# Shaping an antibody against a DUF4160 protein

Let's begin with the surface our antibody covers. On the target, a DUF4160 domain-containing protein from the FCB group of bacteria, a strand runs through a short loop into a helix, with other strands and loops alongside.

Here is the target: MPTLLILFGLRFYFYSNDHEPFHIHVESSDGIAKYGIENGEVLLIKNEGLKIKDLKLAESIIEENKEIFEKEWNRFFGKDA

And here is the starting antibody Fv: VH: QVQLVQSGAEVKKPGASVKVSCKAFGYTLTDLLMHWVRQAPGQGLEWVGWISPEYGRTNYAQKFQGRVTMTRDTSISTAYMELSRLRSDDTAVYYCARGGLIYQDINIWGQGTMVTVSS VL: DIQMTQSPSSVSASVGDRVTIACRASESDDDDLNWYQQRPGKAPQLLIYAADNLESGVPSRFSGSGSGTDFTLTINSLQPEDFATYYCQQYESGIYTFGGGTKLEIK

Predicted structure:
Amino acid sequence: MPTLLILFGLRFYFYSNDHEPFHIHVESSDGIAKYGIENGEVLLIKNEGLKIKDLKLAESIIEENKEIFEKEWNRFFGKDA
Amino acid sequence: QVQLVQSGAEVKKPGASVKVSCKAFGYTLTDLLMHWVRQAPGQGLEWVGWISPEYGRTNYAQKFQGRVTMTRDTSISTAYMELSRLRSDDTAVYYCARGGLIYQDINIWGQGTMVTVSS
Amino acid sequence: DIQMTQSPSSVSASVGDRVTIACRASESDDDDLNWYQQRPGKAPQLLIYAADNLESGVPSRFSGSGSGTDFTLTINSLQPEDFATYYCQQYESGIYTFGGGTKLEIK
Repeated sequence: MPTLLILFGLRFYFYSNDHEPFHIHVESSDGIAKYGIENGEVLLIKNEGLKIKDLKLAESIIEENKEIFEKEWNRFFGKDA
Repeated sequence: QVQLVQSGAEVKKPGASVKVSCKAFGYTLTDLLMHWVRQAPGQGLEWVGWISPEYGRTNYAQKFQGRVTMTRDTSISTAYMELSRLRSDDTAVYYCARGGLIYQDINIWGQGTMVTVSS
Repeated sequence: DIQMTQSPSSVSASVGDRVTIACRASESDDDDLNWYQQRPGKAPQLLIYAADNLESGVPSRFSGSGSGTDFTLTINSLQPEDFATYYCQQYESGIYTFGGGTKLEIK
């Protein structure tokens, strides 16, 4: 599972699944959350234990880095034009 | 309508195992944690553990480590809890319950399954 | 591991009374403490989440407050259906902990 960023105790990564849409997974000592990007908006899809302060922090970090994260995801799966 | 429907009551002897099922309706099982919580007659709520149905990850209360196994079958939207080496003090109502998305609340509860352990 | 102390363990009150139930965590809770109501013979139901947010369908006579280690549930103008057992619940690092419960009985 390729790591995109580690910041403030949060690990941002994506699944190496052939058929999964682009999602950003965020892991802390408390658990794992999953975010998607829909029409340029960062959306929380799943949360398994992250506290709300970390969910808000993760959302902000993804907002600032979403273009870079999507580019890295496309490069990993060979979809980068 | 979101609903959790559990398997029926069980009577077991000490040393046996019990497996309780919990079928989810009205939402996708893999979206949220599934908790198991028990309540002995006349007693309070005791958290047993949770399963992440998507990943199969589990976390059990220390008291149940080594005796409880939580599993799921996502193709039939069903979670399971198996408790082994039963003792008389395992007599309780066992609830499955769905965790919340943003907060660590437990927001939808099954009807409960009575497990009676007696000689 | 977090320990939860609920007080009182039981309380007697009359219809129309105001009742306050306390929950204390051994460690700071970051305001993610939740409250549940369990009527006799029924499954628990979520009442309040994240210290002070009413779950959908919960009457406005219920309110929650507190932060850190000290939390309260308040019921204004008790109704007959409010005679039940109330539990607080905290979360830390994948572990969920319930308080011992407070039984609210008719006087």

Numbering runs sequentially along each chain. I label binder residues heavy or light, and all others belong to the target. Each candidate mutates the template, our best design so far. Every effect comes from comparing predicted interfaces, so structures and outcomes alike are computed rather than measured.

## 1. Light Tyr91His

Light Tyr91His may leave the binder about as potent as the template, according to the prediction. Tyrosine hydrogen-bonds to the backbones of target Asp30 and Gly49 and rests against Gly49 and Lys51. The smaller histidine keeps only the Gly49 contacts, while heavy Gln104 finds new backbone partners, perhaps compensating. We keep the starting design.

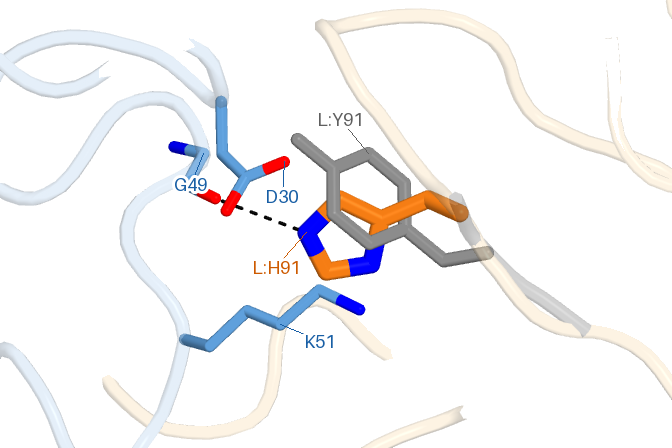
Light Tyr91His, with the old side chain gray, the new one orange, and target Asp30, Gly49 and Lys51 blue. Only one of the repeated predictions is pictured each time, with dashes for its possible hydrogen bonds; only those that persist from model to model count as bonds in the text.

## 2. Heavy Gln104Asn and light Asp32Glu

With heavy Gln104Asn and light Asp32Glu in place, the modelled binder appears to outbind the template. The shorter asparagine keeps the hydrogen bond to the Leu50 backbone and settles against Gly49. Where aspartate only grazes Lys51, the longer glutamate lies against it and bonds to the Ile52 backbone. Either adjustment in reach could be responsible, and both go forward.

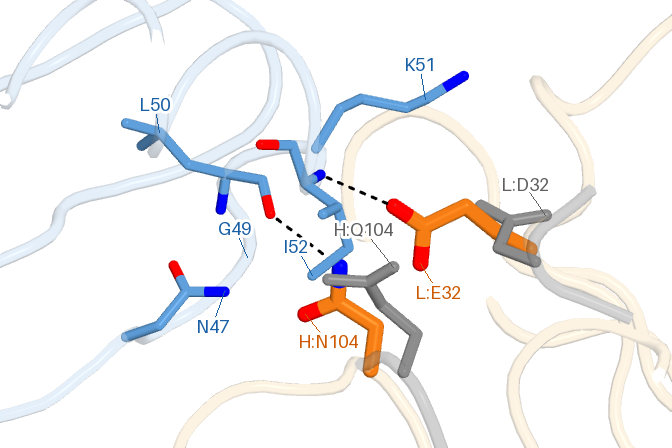
Heavy Gln104Asn and light Asp32Glu beside target Asn47, Gly49, Leu50, Lys51 and Ile52.

## 3. Heavy Thr30Ala and light Gly94Tyr

Heavy Thr30Ala with light Gly94Tyr is predicted to be a setback. The tyrosine covers target Asp30 and Gly31, where glycine offers almost nothing. But heavy position 30 loses its backbone hydrogen bond to Lys46, and heavy Tyr55 lets go of His25 and Glu48. Those losses may outweigh the added packing, and we take neither mutation.

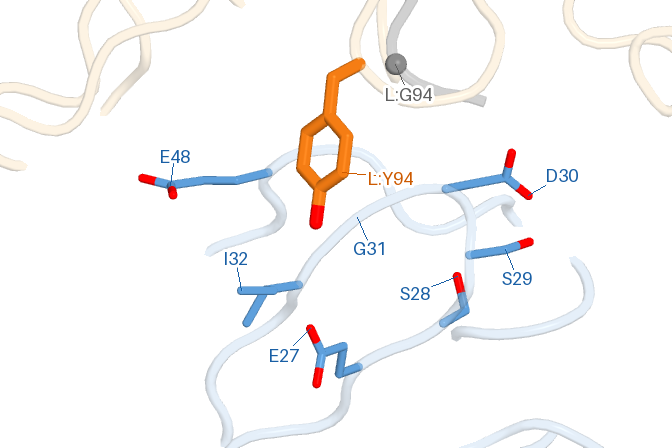
Light Gly94Tyr near target Glu27 through Ile32, and Glu48.

## 4. Heavy Asp31Gly and light Ser93Leu

The form carrying heavy Asp31Gly and light Ser93Leu is expected to grip the target far less tightly. In the template, the aspartate brushes Lys46, and the serine bonds to target Asp30 through both backbone and side chain. Leucine lacks that hydroxyl, and glycine may loosen its loop. This candidate cannot be placed reliably on the target, so those explanations remain guesses. We drop both.

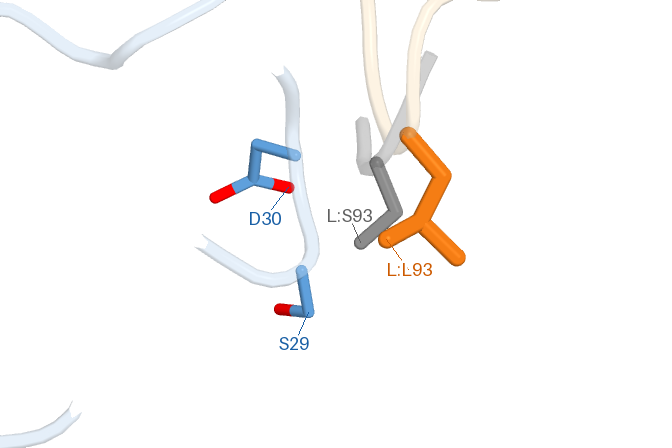
Light Ser93Leu with target Ser29 and Asp30.

## 5. Light Tyr91His and light Ser93Asn

With light Tyr91His and light Ser93Asn in place, the binder is predicted to outperform the template. Histidine gives up tyrosine's bond to target Asp30, keeps the one to Gly49, and engages Lys51 through packing and a backbone hydrogen bond. Asparagine retains the backbone bond to target Asp30, while its side chain bonds to Ser29 instead. We cannot divide the credit, and the pair joins the template.

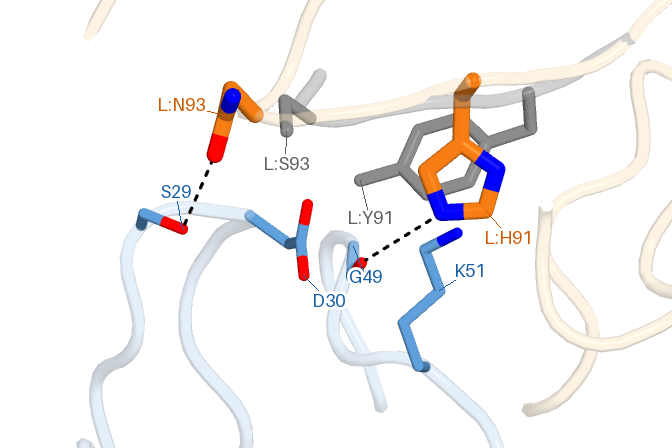
Light Tyr91His and light Ser93Asn beside target Ser29, Asp30, Gly49 and Lys51.

## 6. Heavy Leu101Lys

Heavy Leu101Lys may make the binder more potent than the template, the prediction suggests. This CDR-H3 position keeps its backbone-to-backbone bond with Asn47 and loses leucine's packing against Lys46. The contacts don't explain the gain, though a flexible, charged side chain may suit a partly exposed spot. We carry the lysine forward.

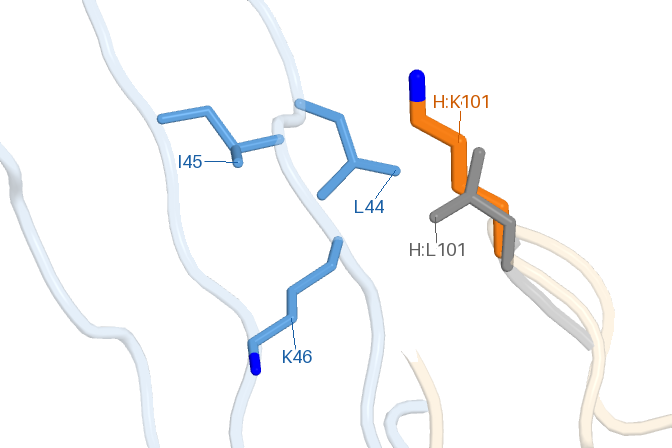
Heavy Leu101Lys alongside target Leu44, Ile45 and Lys46.

## 7. Heavy Lys101Phe and light Asn93Ser

With heavy Lys101Phe and light Asn93Ser, the modelled binder appears to underperform the template. Phenylalanine spreads over Leu44, Ile45 and Lys46, but neighbouring heavy Ile102 loses Leu44. Serine gives up the Ser29 bond, and light His91 loses its bond to Gly49. Extra hydrophobic contact in one place can come with losses elsewhere. The template stands.

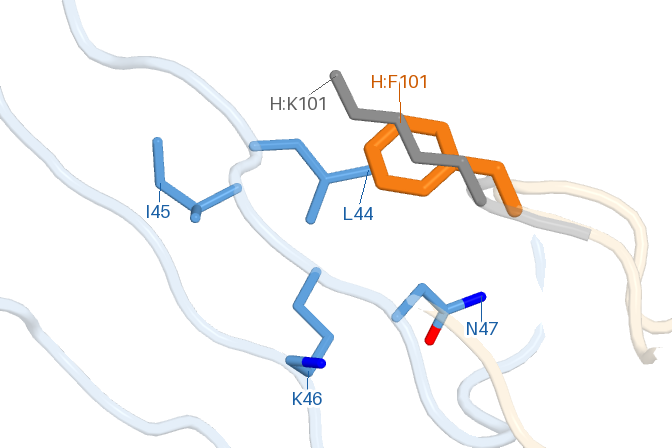
Heavy Lys101Phe alongside target Leu44, Ile45, Lys46 and Asn47.

## 8. Light Glu92Asp

Light Glu92Asp is likely a wash for predicted binding. Both acids form a salt bridge with Lys51, and both sit near the like charge of target Asp30. The shorter side chain seems sufficient, although light His91 stops leaning on Lys51. We stay with glutamate.

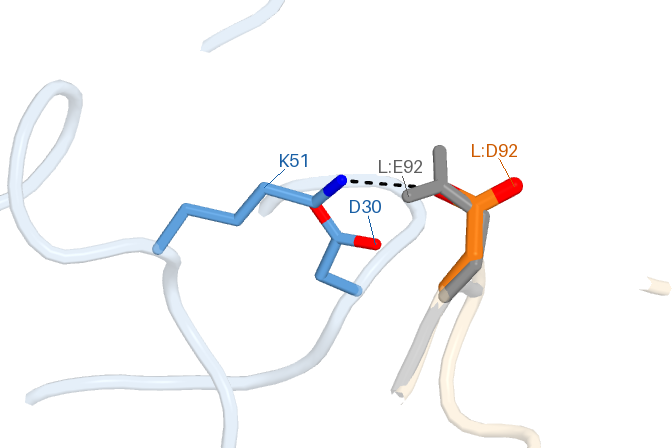
Light Glu92Asp with target Asp30 and Lys51.

## 9. Heavy Gly99Leu

With heavy Gly99Leu in place, the binder is computed to underperform the template. Neither residue makes lasting contact with the target, yet heavy Asn104 loses its bond to the Gly49 backbone. Perhaps CDR-H3 needs glycine's small size or backbone freedom to take its shape. Glycine stays.

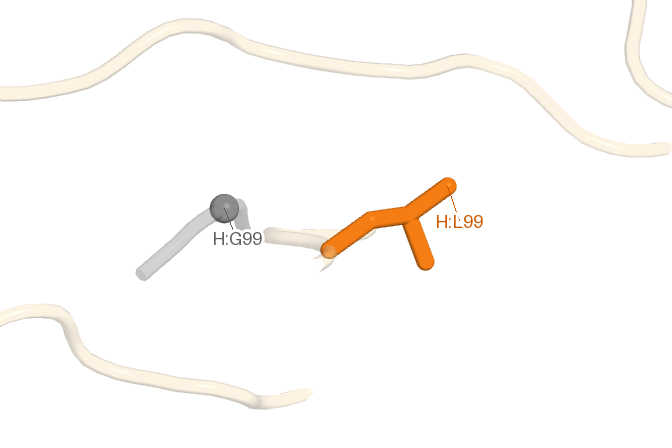
Heavy Gly99Leu, with the old binder laid onto the new pose and no target residue near enough to draw.

## 10. Light Asn93Lys

The light Asn93Lys form is expected to grip the target about as tightly as the template. The bond to Ser29 disappears, while the binder's backbone still bonds to target Asp30. That suggests the Ser29 contact is dispensable here. We retain asparagine.

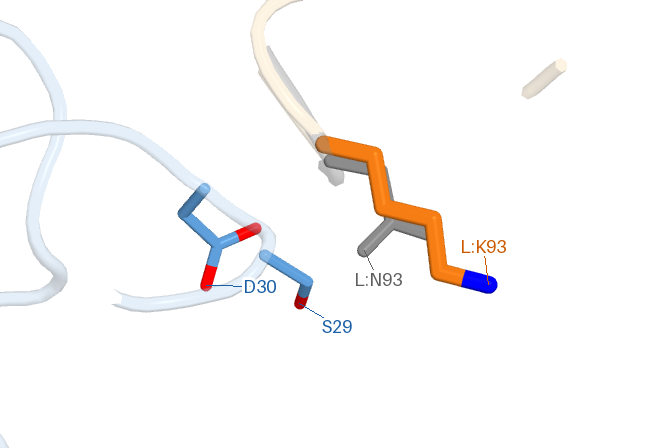
Light Asn93Lys beside target Ser29 and Asp30.

## 11. Heavy Asp31Gly and heavy Lys101Leu

Heavy Asp31Gly with heavy Lys101Leu is predicted to render the binder far less potent. Where aspartate only skims Lys46, glycine makes backbone bonds with Asn47 and Glu48. Leucine rests against Lys46 and Asn47, but heavy Ile102 loses both Leu44 and Asn47, and we discard the pair.

Undoing the lysine presumably costs something. Still, both candidates containing heavy Asp31Gly fall steeply, so I suspect a reshaped CDR-H1 too, although that mutation is not tested alone.

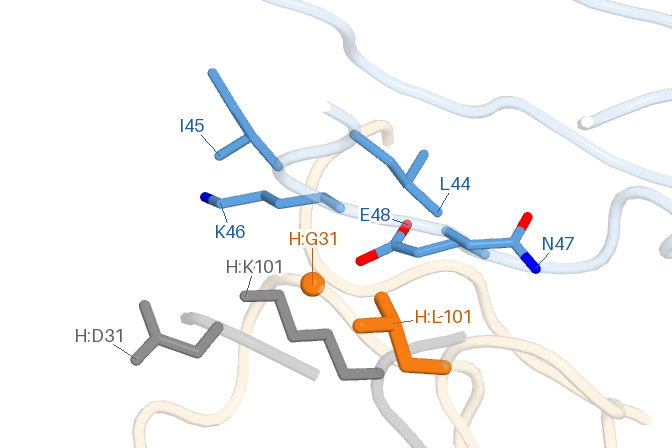
Heavy Lys101Leu and heavy Asp31Gly along target Leu44 through Glu48.

## 12. Heavy Glu54Gln and light Asp30Gln

With heavy Glu54Gln and light Asp30Gln, the modelled binder appears to fall short of the template. The light-chain glutamine keeps contact with Lys53 and adds Lys51. In CDR-H2, however, swapping an acid for a neutral amide removes the salt bridges to Lys34 and Lys46. That is a plausible cause, though the pair cannot establish it. Neither goes forward.

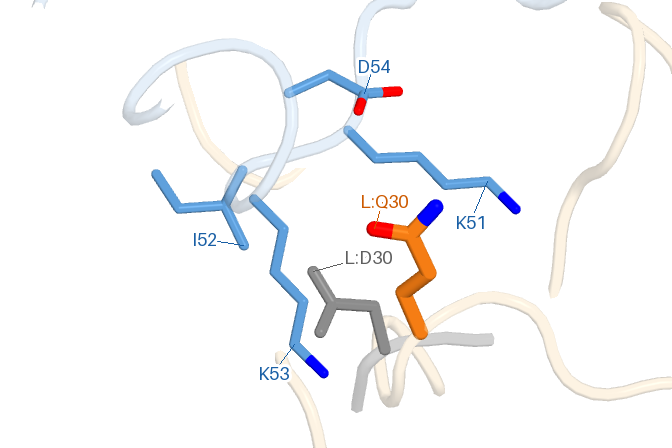
Light Asp30Gln near target Lys51, Ile52, Lys53 and Asp54.

## 13. Heavy Ser52Asn and heavy Tyr55Met

Heavy Ser52Asn with heavy Tyr55Met is likely a setback for predicted binding. Asparagine preserves serine's hydrogen bond to Glu48 and adds packing. Methionine, though, hardly reaches Tyr15 and Glu48, where tyrosine fits snugly, and the His25 hydrogen bond vanishes. The missing ring and hydroxyl may be the trouble. We leave the template alone.

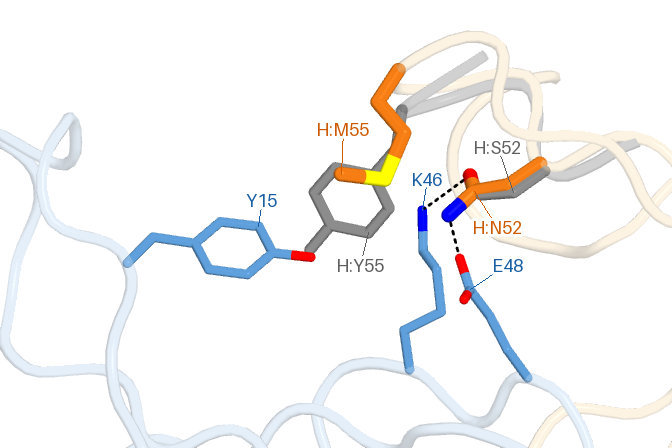
Heavy Tyr55Met and heavy Ser52Asn near target Tyr15, Lys46 and Glu48, with the old binder laid onto the new pose.

## 14. Heavy Thr30Lys and heavy Tyr103His

With heavy Thr30Lys and heavy Tyr103His in place, the binder is predicted to roughly match the template. Lysine keeps threonine's bond to Lys46, which uses the binder's backbone, and histidine's ring takes over from tyrosine's against Ile52. With the contacts preserved and no clear gain, we adopt neither.

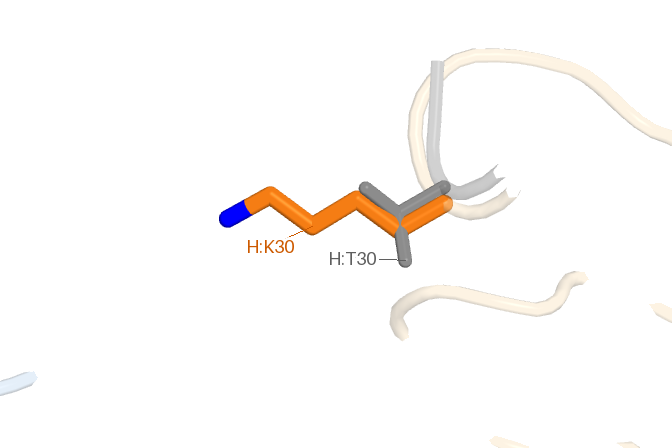
Heavy Thr30Lys, with no target residue close enough to draw.

## 15. Heavy Glu54Gly

The heavy Glu54Gly form is expected to grip the target less tightly. Removing the acid relieves a like-charge encounter with Glu48 but sacrifices the salt bridges to Lys34 and Lys46. Glycine may also loosen the loop, yet together with the glutamine candidate, this suggests that the attraction outweighs the repulsion. Glutamate stays.

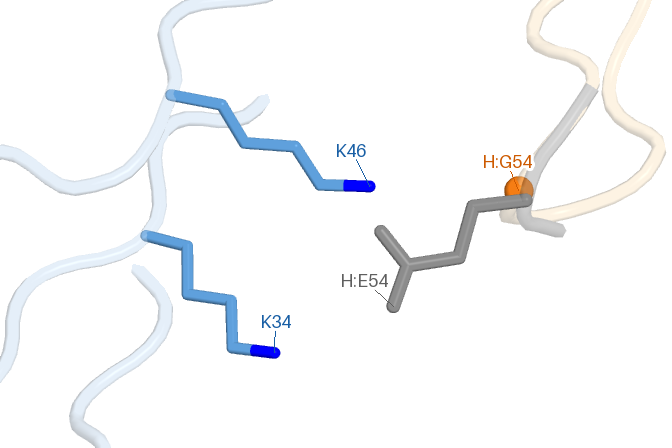
Heavy Glu54Gly with target Lys34 and Lys46.

## 16. Heavy Leu33Arg and light Glu92Lys

Heavy Leu33Arg with light Glu92Lys may leave the binder less potent, by this prediction. Arginine keeps leucine's packing against Glu48 and adds a bond to its backbone. The light-chain charge reversal removes the Lys51 salt bridge, and light His91 loses its Gly49 bond. Since aspartate is tolerated there, I suspect the lost negative charge, without clearing the arginine. We keep neither.

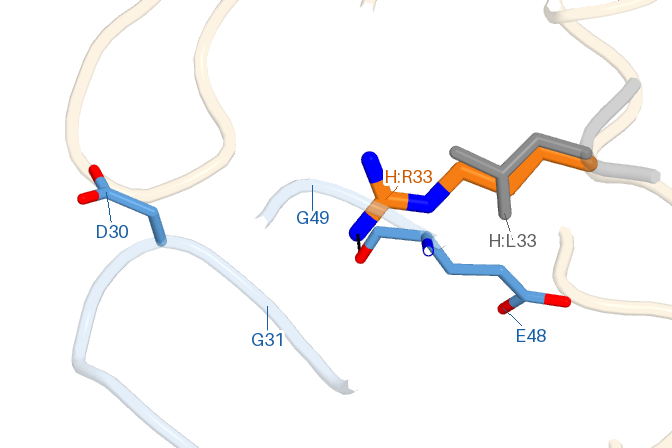
Heavy Leu33Arg near target Asp30, Gly31, Glu48 and Gly49.

## What this target wants

Our best design is candidate 6, carrying heavy Leu101Lys and Gln104Asn with light Asp32Glu, Tyr91His and Ser93Asn. It is predicted to bind far better than the start, with moderate confidence in the modelled interface.

Here is its sequence: VH: QVQLVQSGAEVKKPGASVKVSCKAFGYTLTDLLMHWVRQAPGQGLEWVGWISPEYGRTNYAQKFQGRVTMTRDTSISTAYMELSRLRSDDTAVYYCARGGKIYNDINIWGQGTMVTVSS VL: DIQMTQSPSSVSASVGDRVTIACRASESDDDELNWYQQRPGKAPQLLIYAADNLESGVPSRFSGSGSGTDFTLTINSLQPEDFATYYCQQHENGIYTFGGGTKLEIK

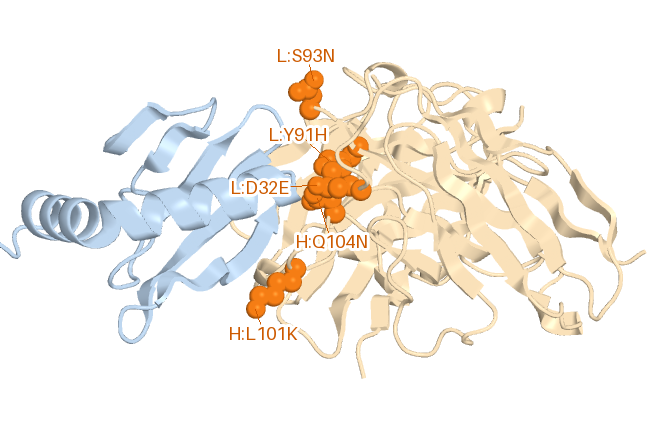
The whole final complex, target pale blue and binder pale orange, with side chains that differ from the start as orange spheres.

The predictions favor a binder that follows the target from Asn47 to Ile52 with hydrogen bonds, many to its backbone. Heavy Asn104, light Glu32 and light His91 supply polar side chains, while heavy position 101 bonds through its own backbone and does better with lysine than leucine. Heavy Ile102 and a ring at heavy 103 cover hydrophobic Leu44 and Ile52.

Around that stretch, they favor an acid at heavy 54 facing Lys34 and Lys46, and either acid at light 92 facing Lys51. Target Glu48 is held by the heavy Ser52 hydroxyl, the heavy Arg57 charge and the ring of heavy Tyr55, which also reaches Tyr15 and His25. Heavy 30 and light 93 accept lysine with their backbone bonds intact.

Finally, the predictions argue against stripping the acid from heavy 54 or crowding heavy 99. Less directly, paired mutations warn against glycine at heavy 31, phenylalanine at heavy 101, a positive charge at light 92, and losing the tyrosine at heavy 55.